Researcher: The target is the head-tail connector protein from Nitrobacteraceae.

Target sequence: MPIVVVTPPTVFPVSRADAKKHLHAEEFADDDVYIDGLIAAATGHMDGPAGSLGRAIMPQVLEWRGDSFGFCDIRLAFPPVVNIVSVKYDDEDGAEQIVPGTDYRLVGQPGMPRVALTYGASWPQVMSQSEAVRVRYNAGYPDAASVPAPIKQAILLLVGHWYANREAVVVGSTVAELPLAVRGLLFPFQSLA

Starting minibinder sequence: DRREEIKDLFEDFSKDYFKSDIEEVELFEDDDLFAVYVRLSDGDGYQFFVGEDELFVYNNNTEEELDEDENEELYDFLEDFRDEYLN

Predicted structure:
């Protein structure tokens, strides 16, 4: 169900220096702040629940919220999933409780990360209430060097595309129109499940 | 057709280089850029990027770029491709 951003990323997959090298603008500083904005915009198109890729790129804290623990493992969106921070729930009296970490495991890495019960454990009784269960987890690649090259190249291509066309104030020019090469670079990373 | 020619070129090279039948080749082309996805019959996927200033091959299964020093023939292929298809 919905995934909420608890702590957004504070870093980007490509640096200003990387972008300036791609743009052949290393000796020119007048556009530095503009280039920073383009990096942020290109990254924002892809990273996390606000993006279109279905992945967490830079380190962030996400939270799955559900009405119950359900009958199946809890699938965590936006891989790569690093670890589970906590599993919390509202008990039958409406008090927030924490499931002991020994009662569950992160499984199905890397392709289908899920929270599963450990052998012999059971989920507690939960108040009948919307979002009574909350799974908080860390997601994203550990640093910019760990981000797949195709994702970083896609960001650089978007930045380059917008940089070359920044003076074209044209109705219909939108950030949503991605070049074919960008789509091709991102294609294998998109969640189809 | 130029698009099919390029796809056949990557298919033929990849079959020989990776010693595998090829299940899928997808070409994503812009004016000065090529992104090519090749999936081997064993399930491994490779992304080729050929731009004016940048070349790389990324293995989706190992999650690593193929090293140029360890894959000289592959990067020579990409260099030759760039020289022929990008001016």
């Amino acid at each position: 169900m919905p995934i909420v951003v608890v702590t957004p990323p504070t870093v980007f997959p490509v640096s200003r220096a990387d972008a300036k090298k791609h743009l052949h603008a290393e000796e020119f500083a007048d556009d530095d702040v503009y280039i920073d904005g383009l990096i942020a915009a290109a990254t924002g198109h892809m990273d996390g629940p606000a993006g279109s890729l279905g992945r967490a790129i830079m380190p962030q804290v996400l939270e799955w919220r559900g009405d119950s623990f359900g009958f199946c493992d809890i699938r965590l969106a936006f891989p790569p999933v690093v670890n589970i921070v906590s599993v919390k729930y509202d008990d039958e009296d409406g008090a927030e409780q924490i499931v002991p970490g020994t009662d569950y495991r992160l499984v199905g890495q890397p392709g289908m990360p899920r929270v599963a019960l450990t052998y012999g454990a059971s989920w507690p009784q939960v108040m009948s209430q919307s979002e009574a269960v909350r799974v908080r987890y860390n997601a994203g690649y550990p640093d910019a060097a760990s981000v797949p090259a195709p994702i970083k190249q896609a960001i650089l291509l978007l930045v380059g595309h917008w940089y070359a066309n920044r003076e074209a104030v044209v109705v219909g020019s939108t950030v949503a129109e991605l070049p074919l090469a960008v789509r091709g670079l991102l294609f294998p990373f998109q969640s189809l499940a | 057709d130029r698009r099919e020619e390029i796809k056949d070129l990557f298919e033929d090279f990849s079959k020989d280089y990776f010693k595998s039948d090829i299940e899928e080749v997808e070409l994503f082309e812009d004016d000065d850029l090529f992104a090519v996805y090749v999936r081997l019959s064993d399930g491994d996927g490779y992304q080729f990027f050929v731009g004016e200033d940048e070349l790389f091959v990324y293995n989706n299964n190992t999650e690593e770029e193929l090293d140029e020093d360890e894959n000289e023939e592959l990067y020579d292929f990409l260099e030759d491709f760039r020289d022929e298809y990008l001016n």

Modeller: All structures and binding outcomes here come from computational prediction, and none has been measured in an experiment.

Researcher: The binder's F28, on its first strand, rests against the target's L180, G184 and F187. What does F28Y do?

Modeller: It is predicted to be tolerated, and the starting design remains the running best. Tyrosine keeps G184 and F187 but loses L180. The aromatic ring probably does most of the work, and the hydroxyl brings no evident benefit.

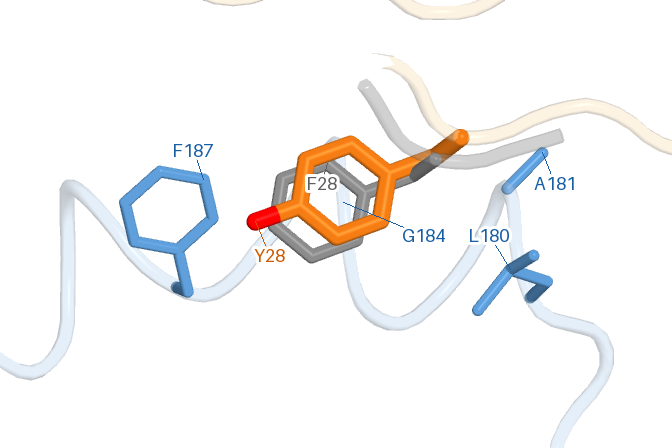
F28Y near the target's L180, A181, G184 and F187, with the old side chain in gray, the new one in orange and target residues in blue. Dashes in these pictures mark polar contacts in a single prediction; the discussion ignores those that don't recur across predictions.

Researcher: D31 sits in a binder loop and makes no lasting contact with the target. How does D31P fare?

Modeller: Predicted binding is improved, and this variant becomes the running best. Proline makes no lasting contact either, so the contacts don't explain the gain. Because proline restricts the backbone, it may steady the loop beside the binder's D30, which hydrogen-bonds to the backbone of the target's L180 and A181.

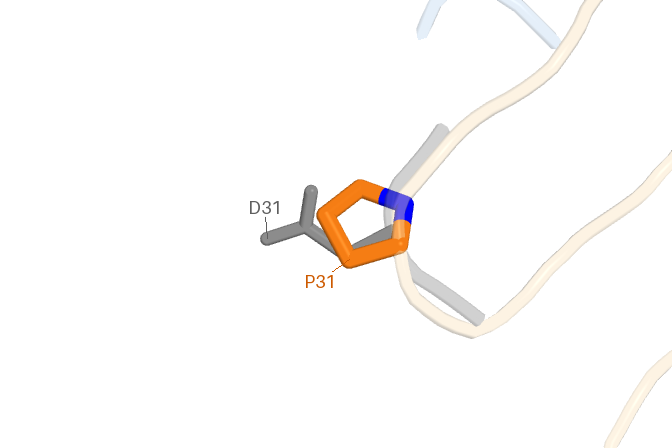
D31P, with no target residue close enough to be drawn.

Researcher: With P31 in place, what about S41A, at another binder loop position that stays clear of the target?

Modeller: Predicted binding is unchanged, so serine stays. Alanine also remains off the interface, and the lost hydroxyl seems to matter little.

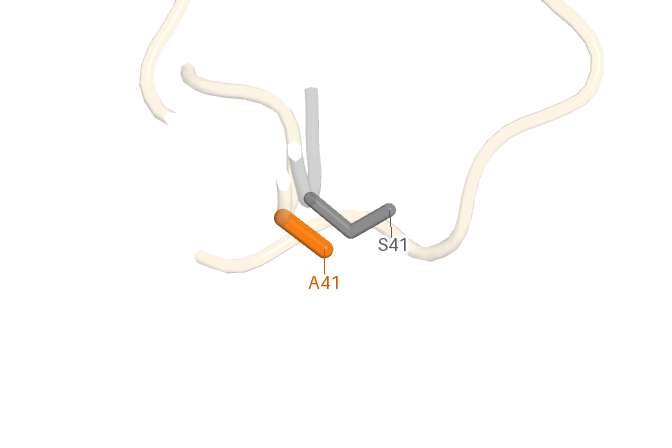
S41A, with no target residue within drawing range.

Researcher: The binder's A35, on the second strand, lies against A181 and G184 in a target helix. What happens with A35G?

Modeller: Computed binding goes down sharply, and the model can no longer place the binder with confidence. That leaves no new contacts to interpret. Alanine's methyl group may fill a small space against the helix, and glycine's flexibility could also loosen the strand. The substitution is dropped.

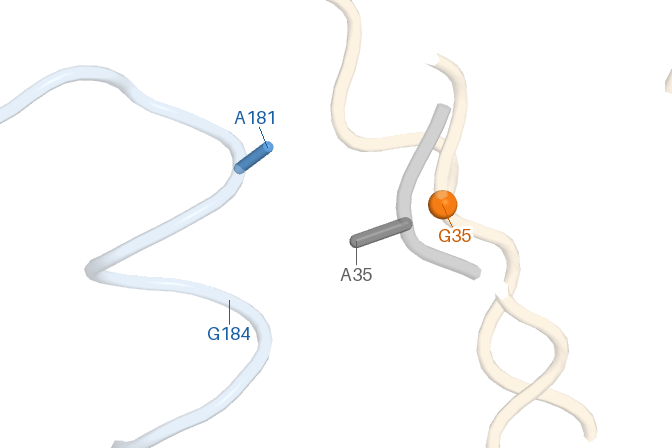
A35G beside the target's A181 and G184.

Researcher: And A35I, putting a larger side chain against the same target residues?

Modeller: That is predicted to be severely damaging, so alanine is kept. Isoleucine still touches the target's A181 and G184 and adds L185, while the binder's N60 gains contact with the target's P188. More contact need not mean a better fit: a branched side chain may push the strand away from the helix. Taken with glycine, this suggests a space closely matched to alanine.

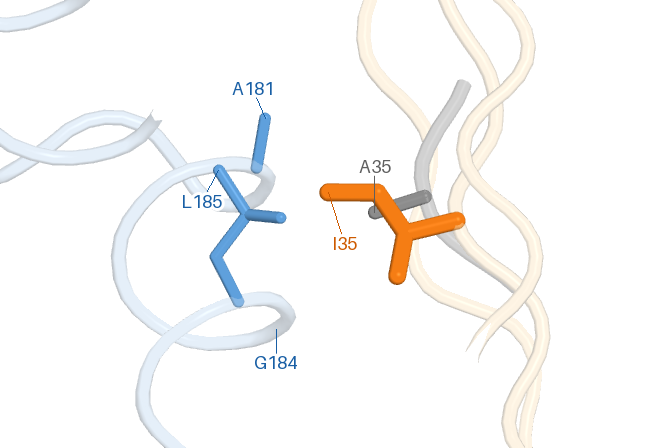
A35I with the target's A181, G184 and L185.

Researcher: N60, in a binder loop, only grazes the target's P188 and F189 in the running best. Does N60Q change anything?

Modeller: The variant ranks about level and is not carried forward. The longer glutamine does settle against both residues, but a polar amide may gain little from lying on these nonpolar rings.

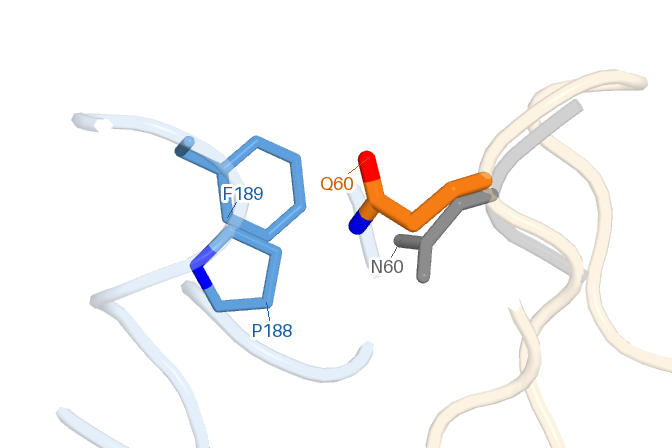
N60Q next to the target's P188 and F189.

Researcher: On the second strand, the binder's L33 contacts the target's L157, P179 and A181. What is the prediction for L33K?

Modeller: Predicted affinity is lower, and the running best keeps leucine. Lysine holds on to L157 and A181 but loses P179. Elsewhere, the binder's Q47 gains contact with the target's L185, and the binder's N60 with P188, without making up the difference. A likely cost is bringing a charge, which prefers water, onto a hydrophobic patch.

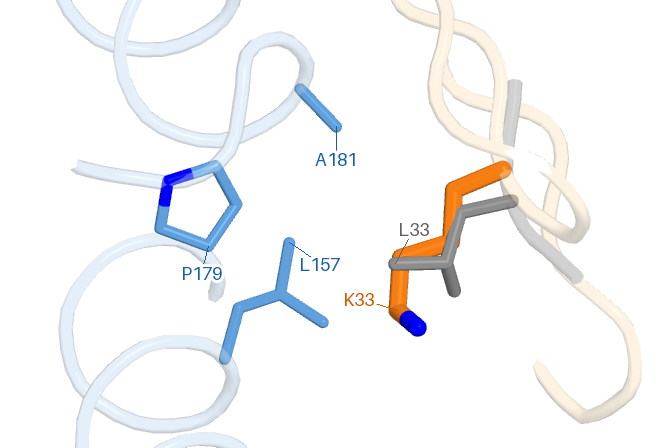
L33K among the target's L157, P179 and A181.

Researcher: Back at the binder's F28, whose ring covers the target's L180, G184 and F187, how does F28S do?

Modeller: It ranks far lower and is discarded, with no reliable bound arrangement predicted. Glycine has no side chain, so G184 presumably leaves a flat spot on the target helix that a ring can cover. Phenylalanine and tyrosine can both do that while reaching F187, whereas serine is small and polar.

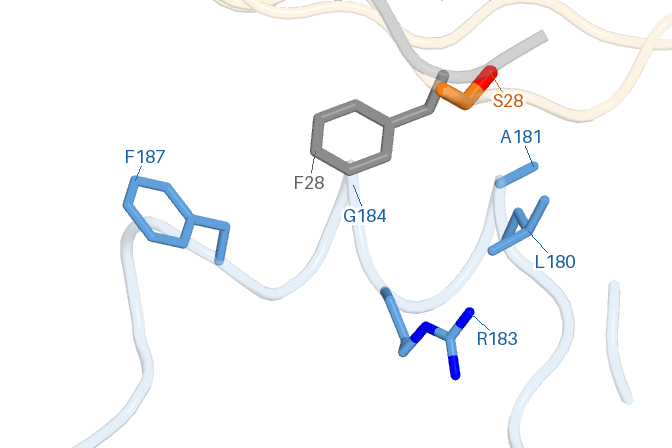
F28S with the target's L180, A181, R183, G184 and F187.

Researcher: E65, on the binder's fifth strand, just brushes the target's A149. What comes of E65A?

Modeller: Computed binding holds steady, and the substitution is not adopted. Alanine has no persistent contact with the target, which suggests that glutamate's light touch contributes little.

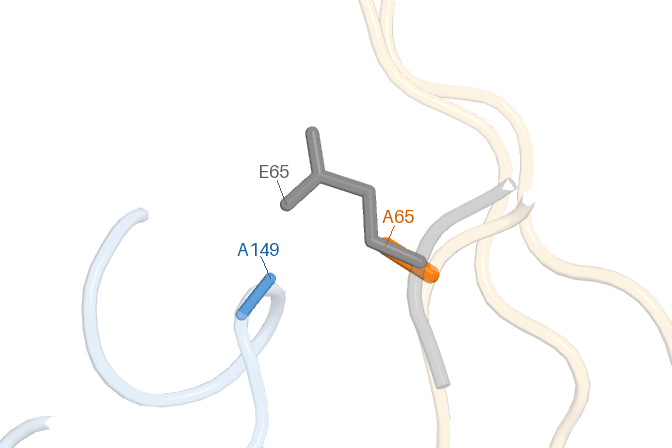
E65A near the target's A149.

Researcher: What about L33V, replacing the binder leucine that meets the target's L157, P179 and A181?

Modeller: This substitution is predicted to be advantageous, and it joins P31 in the new running best. Valine only skims L157 and A181 and no longer reaches P179, and the binder's A35 loses contact with the target's G184. The contacts alone therefore don't account for the gain. Valine suits strands and, unlike lysine, keeps the position nonpolar, so it may support the sheet while letting it sit more comfortably on the target.

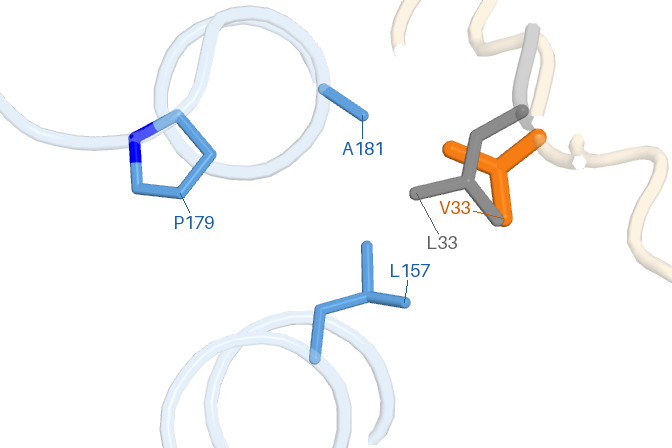
L33V alongside the target's L157, P179 and A181.

Researcher: Working from P31 and V33, what does D67L do? That binder loop aspartate has no regular partner on the target.

Modeller: Predicted affinity is much the same, so aspartate stays. Leucine finds no partner either, and a hydrophobic side chain probably has little to offer without a surface to cover.

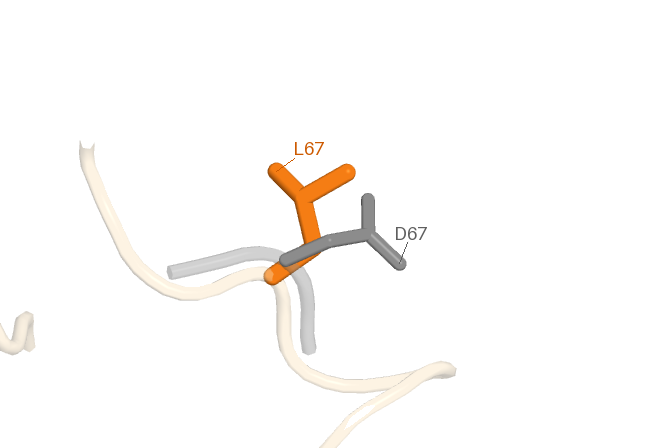
D67L, with no target residue near enough to appear.

Researcher: The binder's S20 is also in a loop with no sustained target contact. How does S20E compare?

Modeller: It ranks neither higher nor lower to any real degree and is set aside. Glutamate stays off the target too, so its charge likely faces solvent.

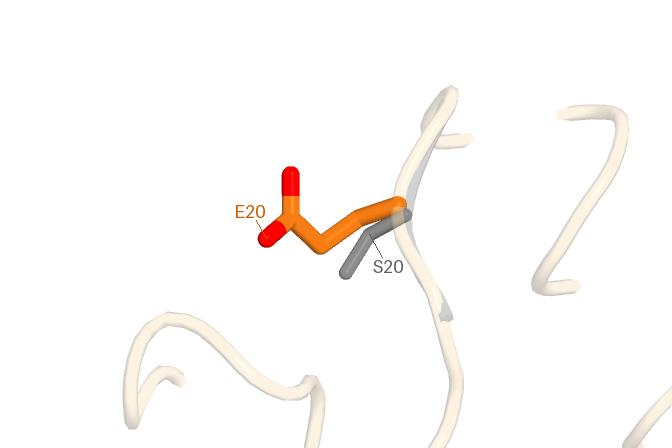
S20E, with no target residue in drawing range.

Researcher: E54, in a binder loop, lightly touches the target's Q153. What happens with E54V?

Modeller: Predicted binding is essentially unchanged, and the running best stands. Valine makes the same marginal contact with Q153, so the negative charge appears dispensable.

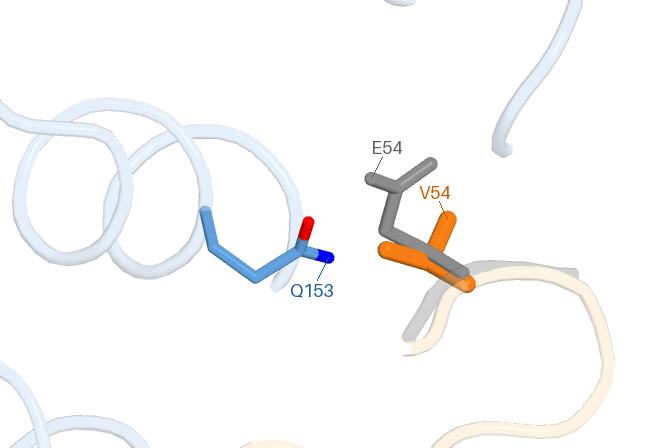
E54V beside the target's Q153.

Researcher: Next to it, L55 on the binder's fourth strand doesn't engage the target. What about L55S?

Modeller: It is predicted to be tolerated, though it is not kept. Serine doesn't engage the target either. Neighbouring side chains on a strand point to opposite faces, and the binder's F56 faces the target, so position 55 probably points away. This result says little about the stability of the binder's own fold.

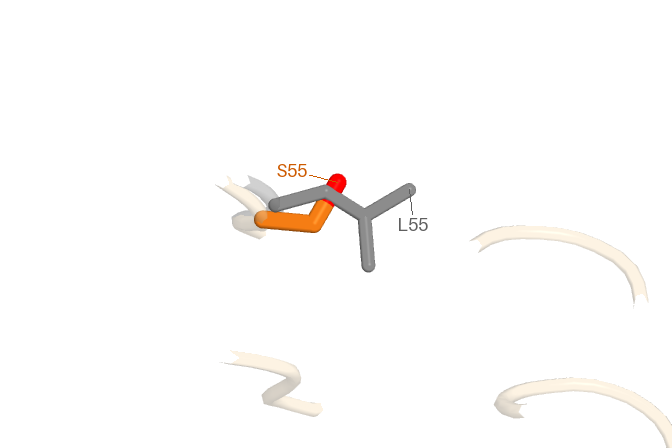
L55S, with no target residue close enough to show.

Researcher: And E54D, which keeps the charge but shortens the binder side chain that grazes the target's Q153?

Modeller: Computed binding hardly moves, so glutamate remains. Aspartate brushes Q153 just as glutamate and valine do. The position seems too peripheral for these differences in length and charge to count.

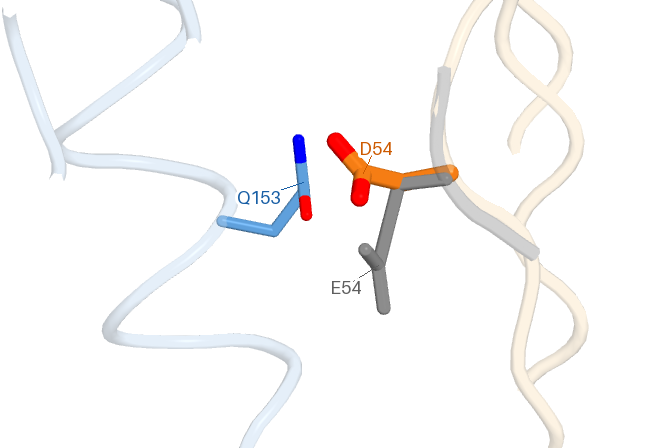
E54D near the target's Q153.

Researcher: The binder's F49, on the third strand, nestles against the target's Q153, L157 and L185. How does F49Y fare?

Modeller: The variant ranks about even with the running best, which keeps phenylalanine. Tyrosine preserves those contacts and adds a hydrogen bond to Q153, while the binder's V33 sits more firmly on the target's L157 and A181. The new bond may only repay the cost of taking the hydroxyl out of water, leaving the shared ring as the main contributor.

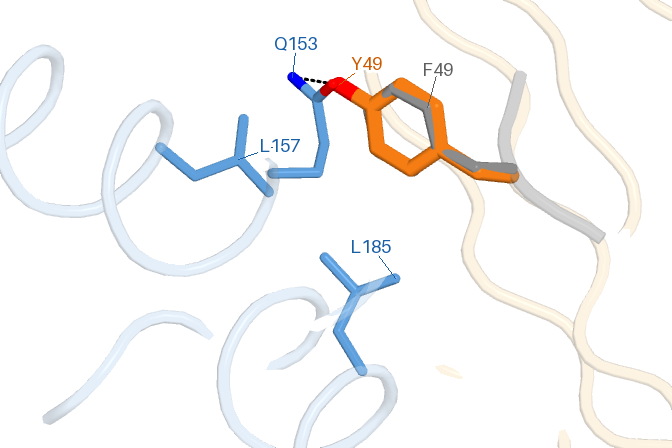
F49Y with the target's Q153, L157 and L185.

Researcher: Returning to the binder's E65 and its faint contact with the target's A149, what does E65S do?

Modeller: Predicted affinity stays about where it is, and serine is not taken up. It touches A149 just as faintly, and the binder's F28 loses contact with the target's L180. As with F28Y, that contact seems expendable, and neither alanine nor serine suggests a need for glutamate at 65.

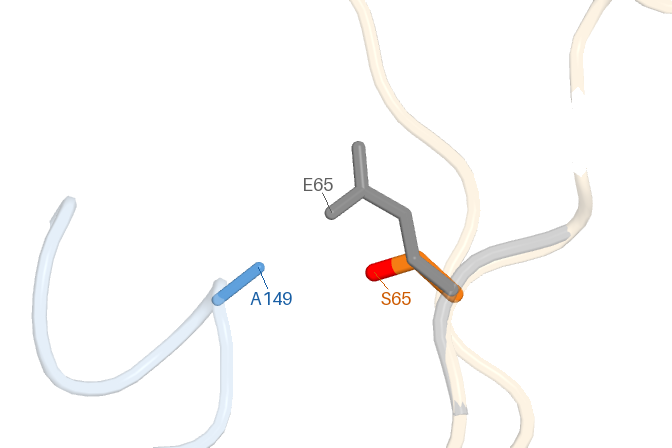
E65S next to the target's A149.

Researcher: E29, on the binder's first strand, makes glancing contact with the target's L180. What is the outcome of E29Q?

Modeller: Predicted binding is unchanged, and glutamate is retained. Glutamine touches L180 just as lightly, so the charge probably plays little part in the interface.

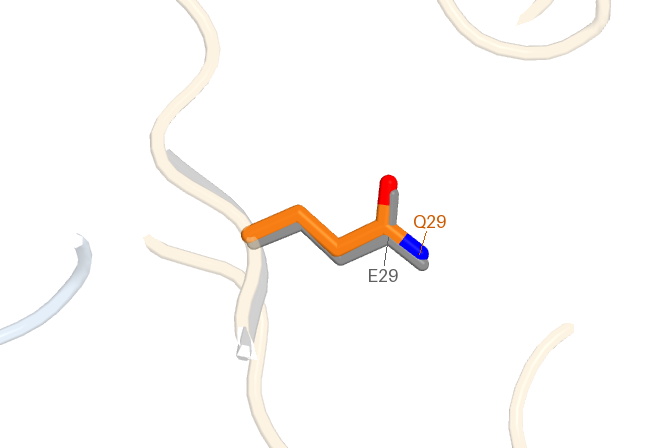
E29Q, with no target residue near enough to be drawn.

Researcher: Which design is the best overall?

Modeller: The one carrying D31P and L33V. It ranks far higher than the starting design, and its interface is predicted with confidence.

Final sequence: DRREEIKDLFEDFSKDYFKSDIEEVELFEDPDVFAVYVRLSDGDGYQFFVGEDELFVYNNNTEEELDEDENEELYDFLEDFRDEYLN

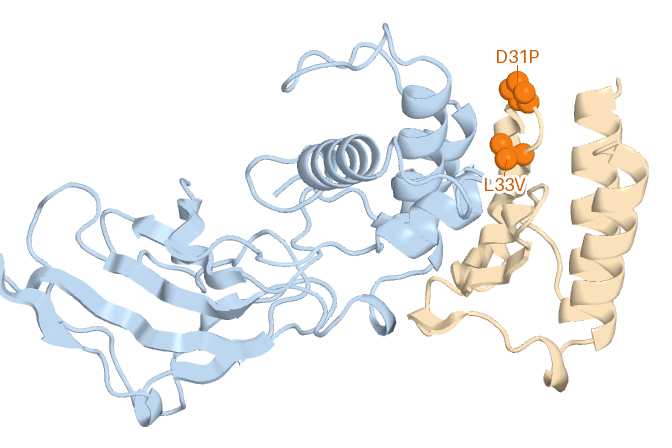
The whole final complex, with the target in pale blue, the binder in pale orange and the side chains that differ from the start as orange spheres.

Researcher: What does this target want from a binder?

Modeller: The predictions favor a sheet that lays aromatic side chains across a largely hydrophobic, helical surface. The binder's F28 covers the target's L180, G184 and F187, and its F49 meets Q153, L157 and L185. Tyrosine is tolerated at either position. Between them, the binder's A35 fits against the target's A181 and L185, and alanine is strongly preferred to a smaller or bulkier residue.

The remaining anchors are never substituted, so their roles rest on modelled contacts alone. Among the binder's rings, Y37 lies on the target's F187 and P188, F56 on A149, P150 and Q153, and Y58 on P148, P150 and F189. Its polar side chains supply hydrogen bonds: D30 to the target backbone at L180 and A181, Q47 to the backbone at L185, and D53 to H24.

At the edge of the interface, the predictions favor proline at binder position 31 and a compact, nonpolar valine at 33, although neither works by adding contact. The substitutions tried at other peripheral or distant positions make little difference. What the predictions argue against is lysine at 33, trading the ring at 28 for serine, and glycine or isoleucine at 35.